Minibinder design against a Pectinatus universal stress protein

A proline just ahead of the target's last strand sits in the middle of this binding site, with hydrophobic side chains beside it and charged loops nearby. The target is a nucleotide-binding universal stress protein of the UspA family from Pectinatus, and the binder is an 80-residue minibinder. Nothing here is measured in a lab: the structures and the effect of every change are computed predictions.

Target sequence: MREIKSILVPIDGSVHSERALEQAIYIAGLSQAELVVLYVIDLNTAVSAVERMSLDTYVPDDIDKEGKRVLEQAKKKVSAAKREASYVLKIGDPSKMILKYSKDKKSDLIVMGSRGLGTIKQIIMGSVSQYLVSRADCPVLIVR

Starting binder: EEEPRRPLFVSINKGKIKSVPFDREDLPEALAEGAEELEEDDVDHVVVLPPEVRRESEIAEIFEALEAAPEALVEALREQ

Co-folded model of the target and the binder:
Amino acid sequence: MREIKSILVPIDGSVHSERALEQAIYIAGLSQAELVVLYVIDLNTAVSAVERMSLDTYVPDDIDKEGKRVLEQAKKKVSAAKREASYVLKIGDPSKMILKYSKDKKSDLIVMGSRGLGTIKQIIMGSVSQYLVSRADCPVLIVR
Amino acid sequence: EEEPRRPLFVSINKGKIKSVPFDREDLPEALAEGAEELEEDDVDHVVVLPPEVRRESEIAEIFEALEAAPEALVEALREQ
């Protein structure tokens, strides 16, 4: 019986997340696993705190533009490998949203990129990866 | 009877596996310990295994895909 049936790949458009996606595509092919590609829009980095505290609650109309672009590029890469995936866009804190999604959907593996500059501590020291590796219910593969 | 299981920090360097158990509050120390045993330029992959994952069958597909020998990891799992 195969153990890996669902692989979650958080991406952010960086080279590191693209490498993680490539690794996840490969693993999904070997395991016949369902692949889920997740982008989380972090309001704290996308919109200044001052703009969010304006008189009217304000969310820019194009807040999801970068996420949609990144997911479309991921879709091209997955399709080029002759695989299919689910593409999911969420708004919230990336660390908490990724963890919540993995638990709610019972992901069997999380594959994510590092912030790494080539050291093992830099691979793990990103706030998102630290949060996930200490709290996730499934293995977390961190790709250089 | 047994102490609560701890998550494993597993680094893979050209098929060589090192594992370090850690507590959540000790994560920076576990990272430093793992990094000292590996050359930075040679780290291929890092896999963190939660305490819920202890059987070879649960990880075999991951480590087969990473071209790492699961036998070394089975030994690390038993040392918990």

In the starting model, binder Val46 and Val48 pair backbone to backbone with target Ile142 and Val140, and binder Leu49, Pro50, Val53 and Ile62 surround target Pro139. The binder's first two helices flank this strand pairing. Each candidate mutates the best binder so far, called the reference, and is compared with it.

The first candidate changes Phe9 to Tyr, Glu40 to Leu, Pro50 to Phe and Ile62 to Gln. On the target, Phe9 touches Ile120 and Ile124, Glu40 touches Thr119, Pro50 spans Asp137 to Pro139, and Ile62 meets Ile4, Leu109 and Pro139. Introducing these mutations greatly lowers predicted affinity, and they are dropped. No reliable bound arrangement emerges. A polar glutamine in a hydrophobic cluster is one possible cause.

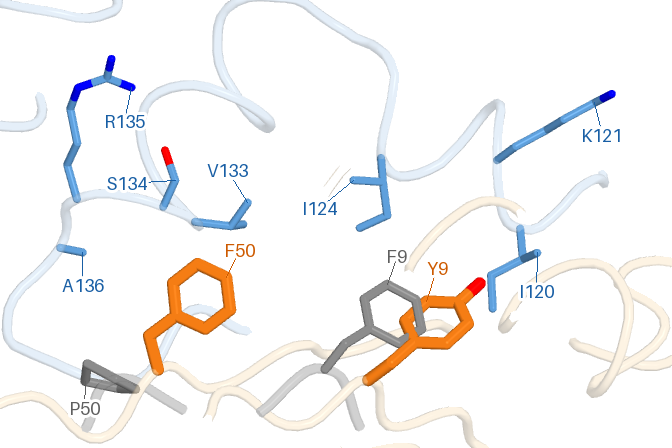
Pro50 to Phe and Phe9 to Tyr, laid onto the earlier pose near target Ile120, Ile124 and Val133 to Ala136, with old side chains gray, new ones orange and target residues blue. Each close-up shows one of several predicted models, with close polar atoms joined by dashes; the text goes by what most predictions agree on, which may be fewer bonds.

The next candidate changes Ala35 to Glu, Asp41 to Gly, Glu52 to Gln and Glu58 to Leu. Ala35 rests on target Ile120, Asp41 grazes target Gly118 and Arg144, Glu52 lies near target Asp137, and Glu58 brushes target Glu3. The computed outcome is positive for binding, and this becomes the reference. The binder shifts, and Glu35 hydrogen-bonds to target Ser114, Gln52 bonds to the backbone of target Arg135 and Ala136, and Leu58 lies against target Glu3, Ile4 and Asp108. Binder Glu39 also gains a salt bridge to target Arg115. Less repulsion between acidic groups may help, though no mutation is isolated.

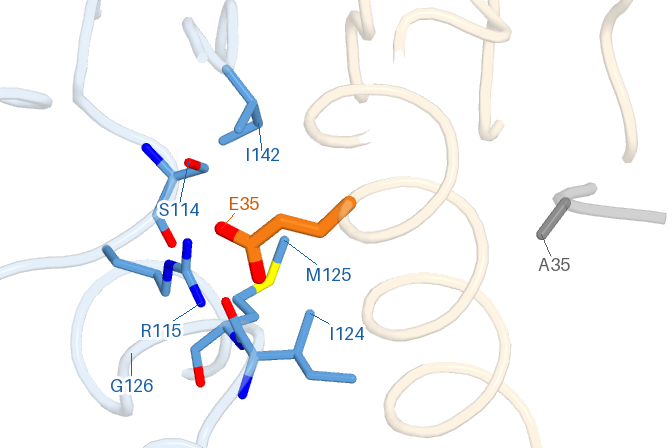
Ala35 to Glu, with the old binder laid onto the new pose, near target Ser114, Ile124 and Met125.

Leu49 to Ala and Ala65 to Pro alter residues that touch target Pro139 and Ile27, respectively. In the modelled complex, the pair is a strongly affinity-reducing change and is not kept. The binder moves, with Ala49 still on Pro139 and Pro65 now against target Tyr26 and Leu30. Proline lacks a backbone amide hydrogen and may distort the second helix, while alanine offers Pro139 less surface.

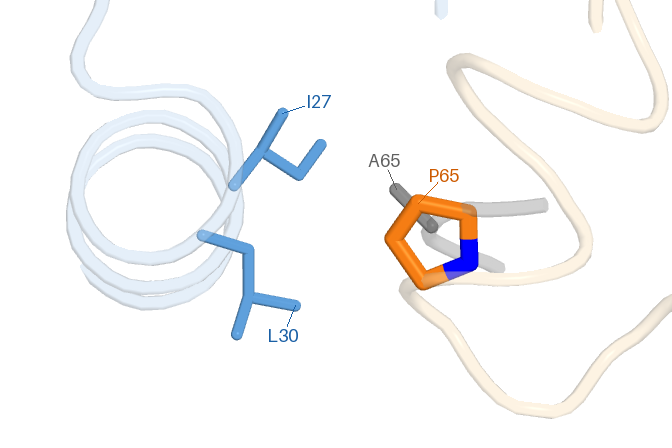
Ala65 to Pro beside target Ile27 and Leu30.

Glu35 to Ala comes with Leu49 to Val. Glu35 bonds to target Ser114 and leans on Ile124 and Met125, while Leu49 covers target Pro139. Predicted binding is impaired, so the reference stands. Ala35 keeps the hydrophobic contacts but loses the hydrogen bond, and Val49 makes no lasting contact. Either loss could contribute.

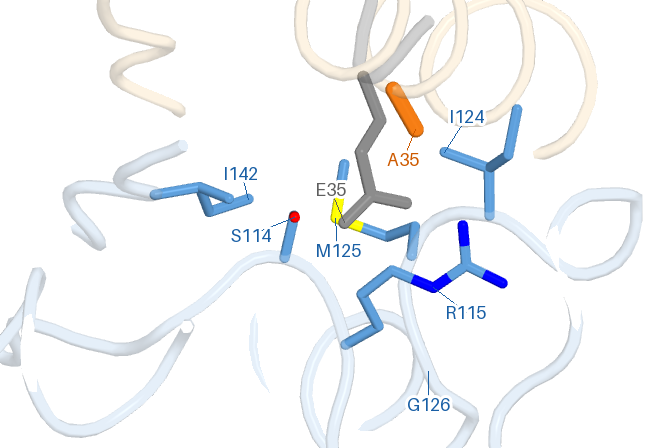
Glu35 to Ala near target Ser114, Ile124 and Met125.

Pro7 to Tyr changes a residue in the binder's first strand that has no consistent target contact. Under this mutation the interface is expected to become stronger, and Tyr7 joins the reference. It lies against target Ser134 and hydrogen-bonds to its backbone. Binder Arg24 regains a bond to that backbone, and Glu35 bonds to target Ser129. Tyrosine probably spans a gap that proline cannot, supplying both a ring for packing and a polar tip.

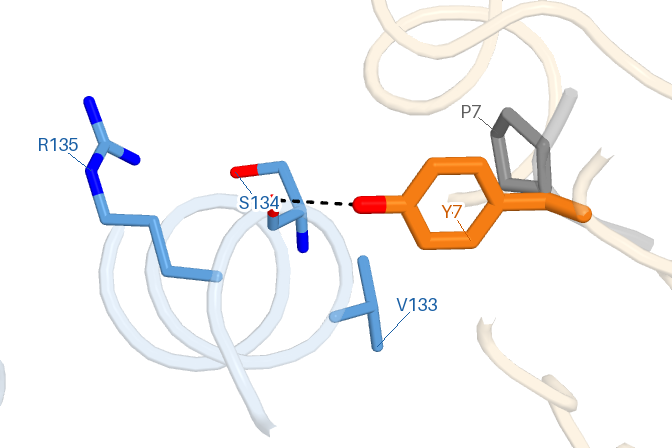
Pro7 to Tyr beside target Val133, Ser134 and Arg135.

Another candidate combines Glu35 to Ala, Leu49 to Val, Leu58 to Glu and Glu61 to Pro. On the target, Glu35 bonds to Ser129, Leu49 touches Pro139, Leu58 touches Glu3 and Ile4, and Glu61 bonds to Ser31 and the backbone of Glu3 and Ile4. The set leaves predicted binding about unchanged and is not adopted. Ala35 meets target Ile124 and Met125, Val49 grazes Pro139, Glu58 loses contact and Pro61 retains only Ile4. New packing by binder Leu31 and Pro50 may compensate, but the contacts do not explain why this set is tolerated when its first two mutations were costly earlier.

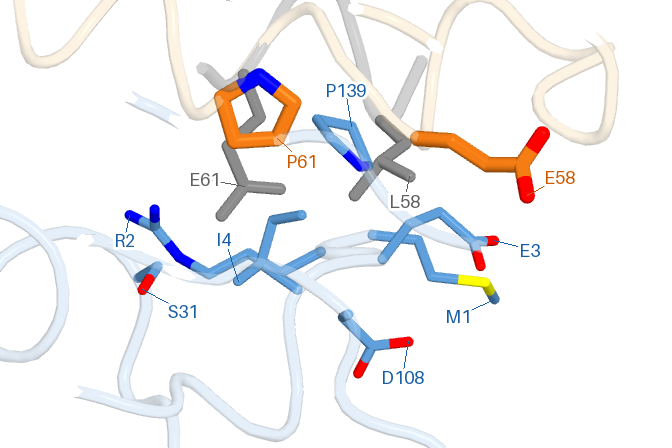
Glu61 to Pro and Leu58 to Glu near target Glu3, Ile4, Ser31 and Asp108.

Arg24 to Lys is paired with Leu58 to Lys. Arg24 bonds to the backbone of target Ser134, and Leu58 rests on target Glu3 and Ile4. Introducing the lysines lowers predicted affinity, and neither is kept. Lys24 hardly reaches Ser134, while Lys58 adds a salt bridge to target Asp108. That exposed charge pair may not repay the hydrogen bonds lost from Arg24 to Ser134 and from binder Glu35 to target Ser129.

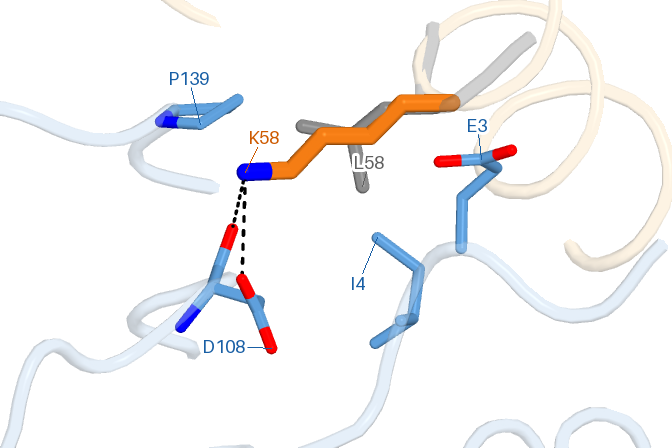
Leu58 to Lys near target Glu3, Ile4, Asp108 and Pro139.

The next set is Arg24 to Glu, Glu39 to Ile, Val46 to Thr and Arg55 to Tyr. On the target, Arg24 bonds to Ser134, Glu39 engages His16, Ser114 and Arg115, Val46 pairs with Ile142, and Arg55 forms salt bridges with Glu3 and Asp108. The computed outcome is strongly negative for binding, and the reference stays. The binder cannot be placed with confidence, plausibly because complementary charges disappear at both ends of the interface while its central strand becomes more polar.

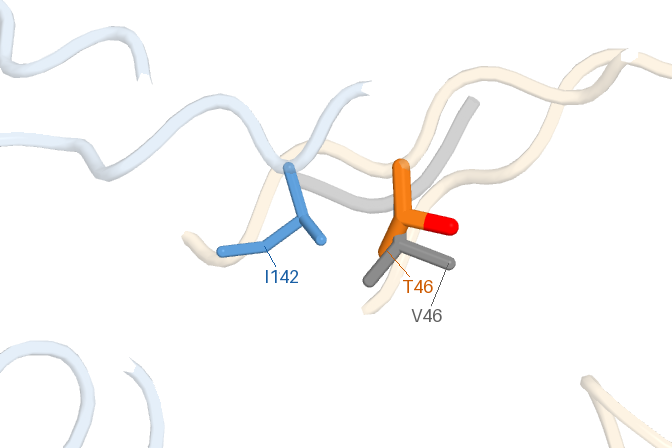
Val46 to Thr beside target Ile142.

Leu31 to Val comes with His45 to Tyr. Leu31 sits among target Ser129, Gln130, Val133 and Ile142, and His45, on the pairing strand, only skims target Gln23, Leu141 and Ile142. In the modelled complex this is an affinity-enhancing change, and both mutations are carried forward. Val31 keeps Gln130 and Val133, while Tyr45 hydrogen-bonds to Gln23 and lies against target Leu141 and Val143. Tyrosine's longer reach is a likely contributor, although the two effects cannot be separated.

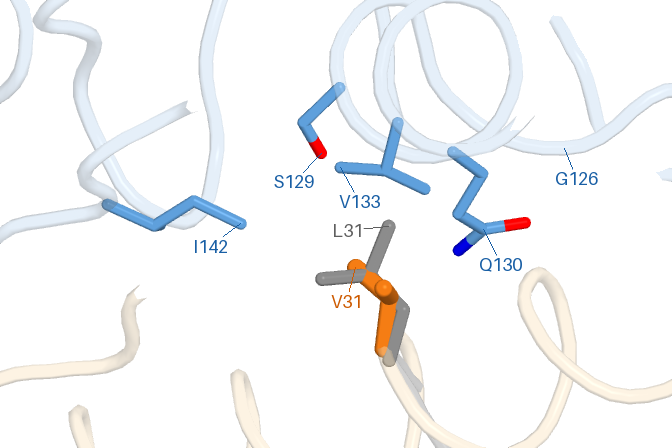
Leu31 to Val near target Ser129, Gln130, Val133 and Ile142.

Leu27 to Ile accompanies Leu73 to Val. Leu27, in the first helix, touches target Val133 and Ser134, and Leu73, in the third, has no regular target partner. Predicted binding is improved, and both enter the reference. Ile27 keeps Val133, Val73 stays out of contact, and binder Pro28 and Leu38 settle onto target Ser134 and Arg144, respectively. The first helix may seat better, but the contacts give no clear explanation.

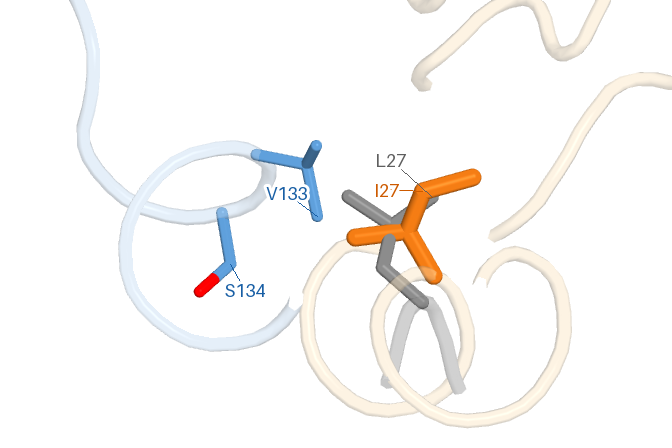
Leu27 to Ile beside target Val133 and Ser134.

Leu49 to Tyr and Ala65 to Lys enlarge residues that rest on target Pro139 and Ile27. Under this pair the interface is expected to become much weaker, and it is discarded. Tyr49 still touches Pro139, and Lys65 extends over target Ile27, Leu30 and Ser31, but binder Val46 loses its packing against target Ile142. The extra bulk may disturb the fit, and lysine brings a charge to a largely hydrophobic patch.

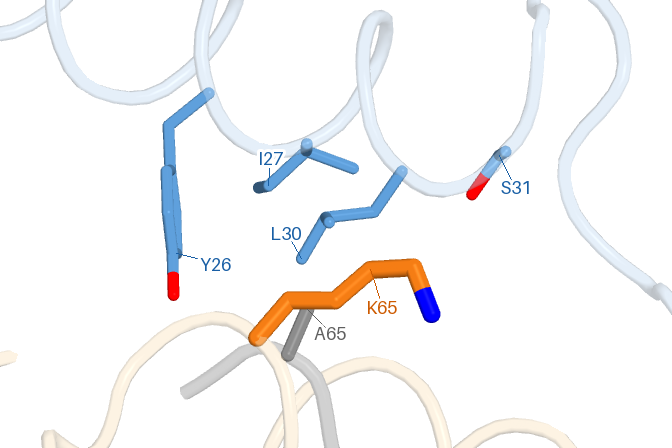
Ala65 to Lys near target Tyr26, Ile27, Leu30 and Ser31.

Tyr7 to Lys replaces the ring that lies on target Ser134 and bonds to its backbone. The mutation greatly weakens predicted binding, so tyrosine stays. Lys7 touches Ser134 without the hydrogen bond, and binder Arg24 and Pro28 lose their links to that serine too. A flexible chain probably supports this cluster less well, and its positive charge may be unwelcome near target Arg135.

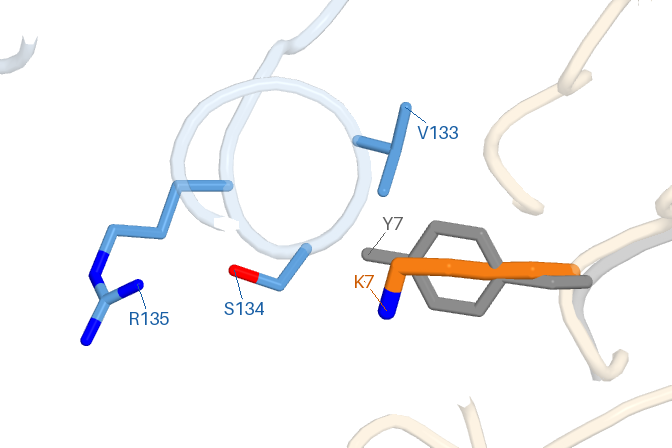
Tyr7 to Lys beside target Val133, Ser134 and Arg135.

A further candidate changes Arg24 to Trp, Val48 to Leu, Leu49 to Thr and Val53 to Ile. On the target, Arg24 bonds to Ser134, Val48 touches Val133 and pairs with Val140, Leu49 covers Pro139, and Val53 meets Cys138 and Pro139. Introducing the set sharply lowers predicted affinity, and it is dropped. In a shifted pose, Leu48 preserves its contacts, but Trp24 and Thr49 disengage, Ile53 only brushes target Asp137, and binder Tyr7 leaves Ser134. Strand pairing apparently is not enough without the packing around it.

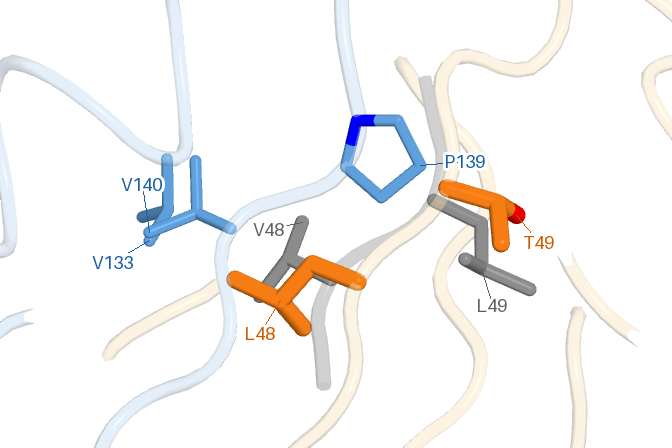
Val48 to Leu and Leu49 to Thr near target Val133, Pro139 and Val140.

Tyr7 to His, Val31 to Trp, Glu35 to Val and Glu64 to Trp come together. On the target, Tyr7 holds Ser134, Val31 touches Val133, and Glu35 meets Ser114 and Ser129, while Glu64 has no stable partner. Predicted binding is severely impaired, and the reference stands. His7 keeps the Ser134 bond, Trp31 reaches target Ile123, Met125 and Ile142 among others, Val35 touches Ile123, and Trp64 finds target Met1 and Leu30. Despite these additions, binder Arg24, Pro28 and Leu38 lose contacts, suggesting that the bulk displaces the first helix.

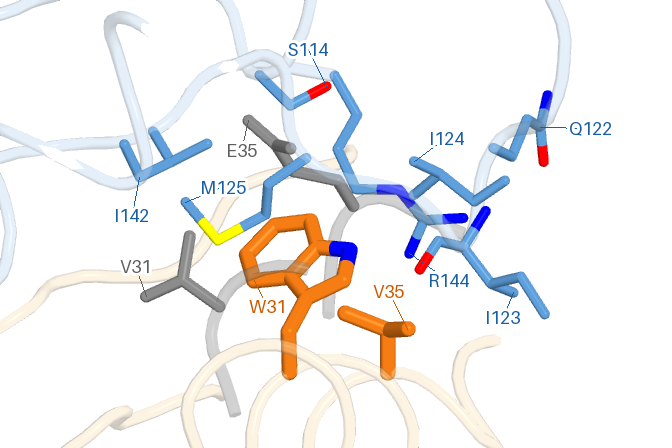
Val31 to Trp and Glu35 to Val near target Ser114, Ile123, Met125, Ile142 and Arg144.

The next candidate carries Tyr7 to Leu, Leu38 to Met, Ile62 to Gln and Leu66 to Met. On the target, Tyr7 bonds to Ser134, Leu38 touches Ser114, Ile142 and Arg144, Ile62 sits among Ile4, Leu109 and Pro139, and Leu66 meets Gln23 and Leu141. The computed interface becomes far weaker, and nothing is kept. There is no dependable pose to inspect. Leucine cannot make tyrosine's side-chain hydrogen bond, and Gln62 is again a suspect, though never tested alone.

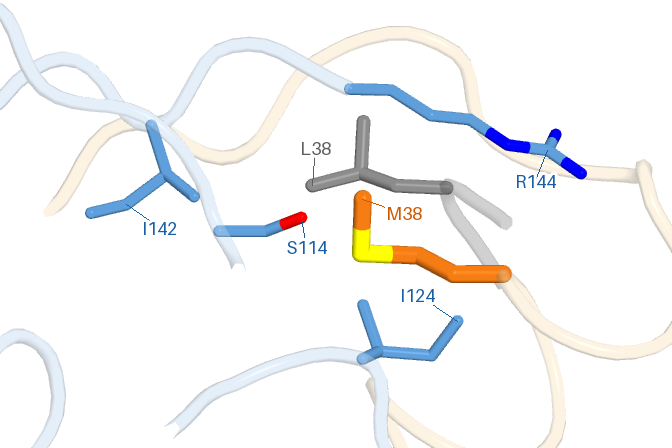
Leu38 to Met near target Ser114, Ile124, Ile142 and Arg144.

Ser57 to Asn changes a second-helix residue that touches target Glu3. It leaves predicted binding essentially unchanged, and serine is retained. Asn57 touches the same glutamate, and binder Glu61 gains a hydrogen bond to target Ser31. The position seems to accept either small polar side chain.

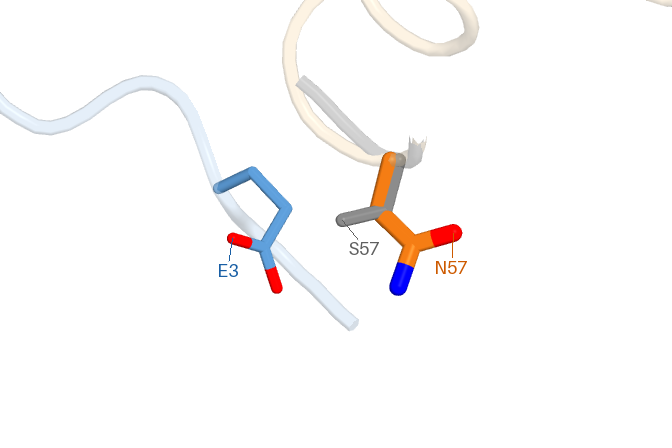
Ser57 to Asn beside target Glu3.

The best design is the reference established by Leu27 to Ile and Leu73 to Val. It also carries Pro7 to Tyr, Leu31 to Val, Ala35 to Glu, Asp41 to Gly, His45 to Tyr, Glu52 to Gln and Glu58 to Leu. Its interface is confidently modelled, and its predicted binding is far better than that of the starting binder.

Final binder: EEEPRRYLFVSINKGKIKSVPFDREDIPEAVAEGEEELEEGDVDYVVVLPPQVRRESLIAEIFEALEAAPEAVVEALREQ

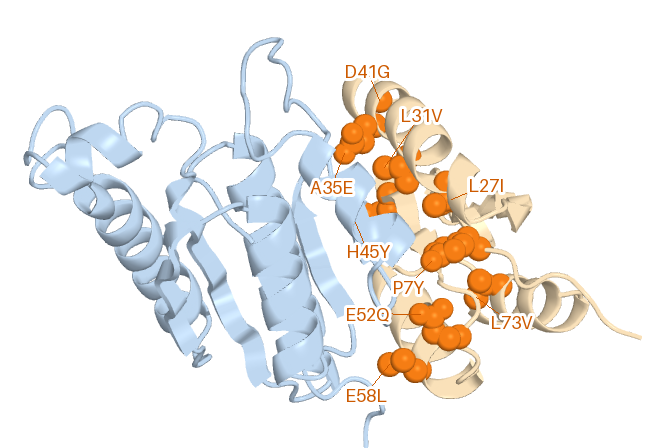
The whole final complex, with the target pale blue, the binder pale orange and side chains that differ from the start as orange spheres.

The predictions favor a binder that pairs its strand with target Val140 and Ile142 through Val48 and Val46, and surrounds target Pro139 with aliphatic side chains at binder positions 49, 53 and 62. The clearest single preference is tyrosine at position 7, which bonds to the backbone of target Ser134 alongside binder Arg24.

The other preferences come from combined mutations and are less certain. They include compact branched residues at 27 and 31 against target Val133, tyrosine at 45 toward target Gln23, and a small residue at 65 against target Ile27. Glutamates at 35 and 39 suit the region around target Ser114 and Arg115, while neutral residues at 52 and 58 and arginine at 55 suit the target's acidic loops. The predictions argue against lysine at 7 and, more tentatively, against glutamine at 62, tryptophan at 31, proline or lysine at 65, and replacing Arg24 or Leu49. Added contacts tend not to pay when they cost the hold on target Ser134 or Pro139.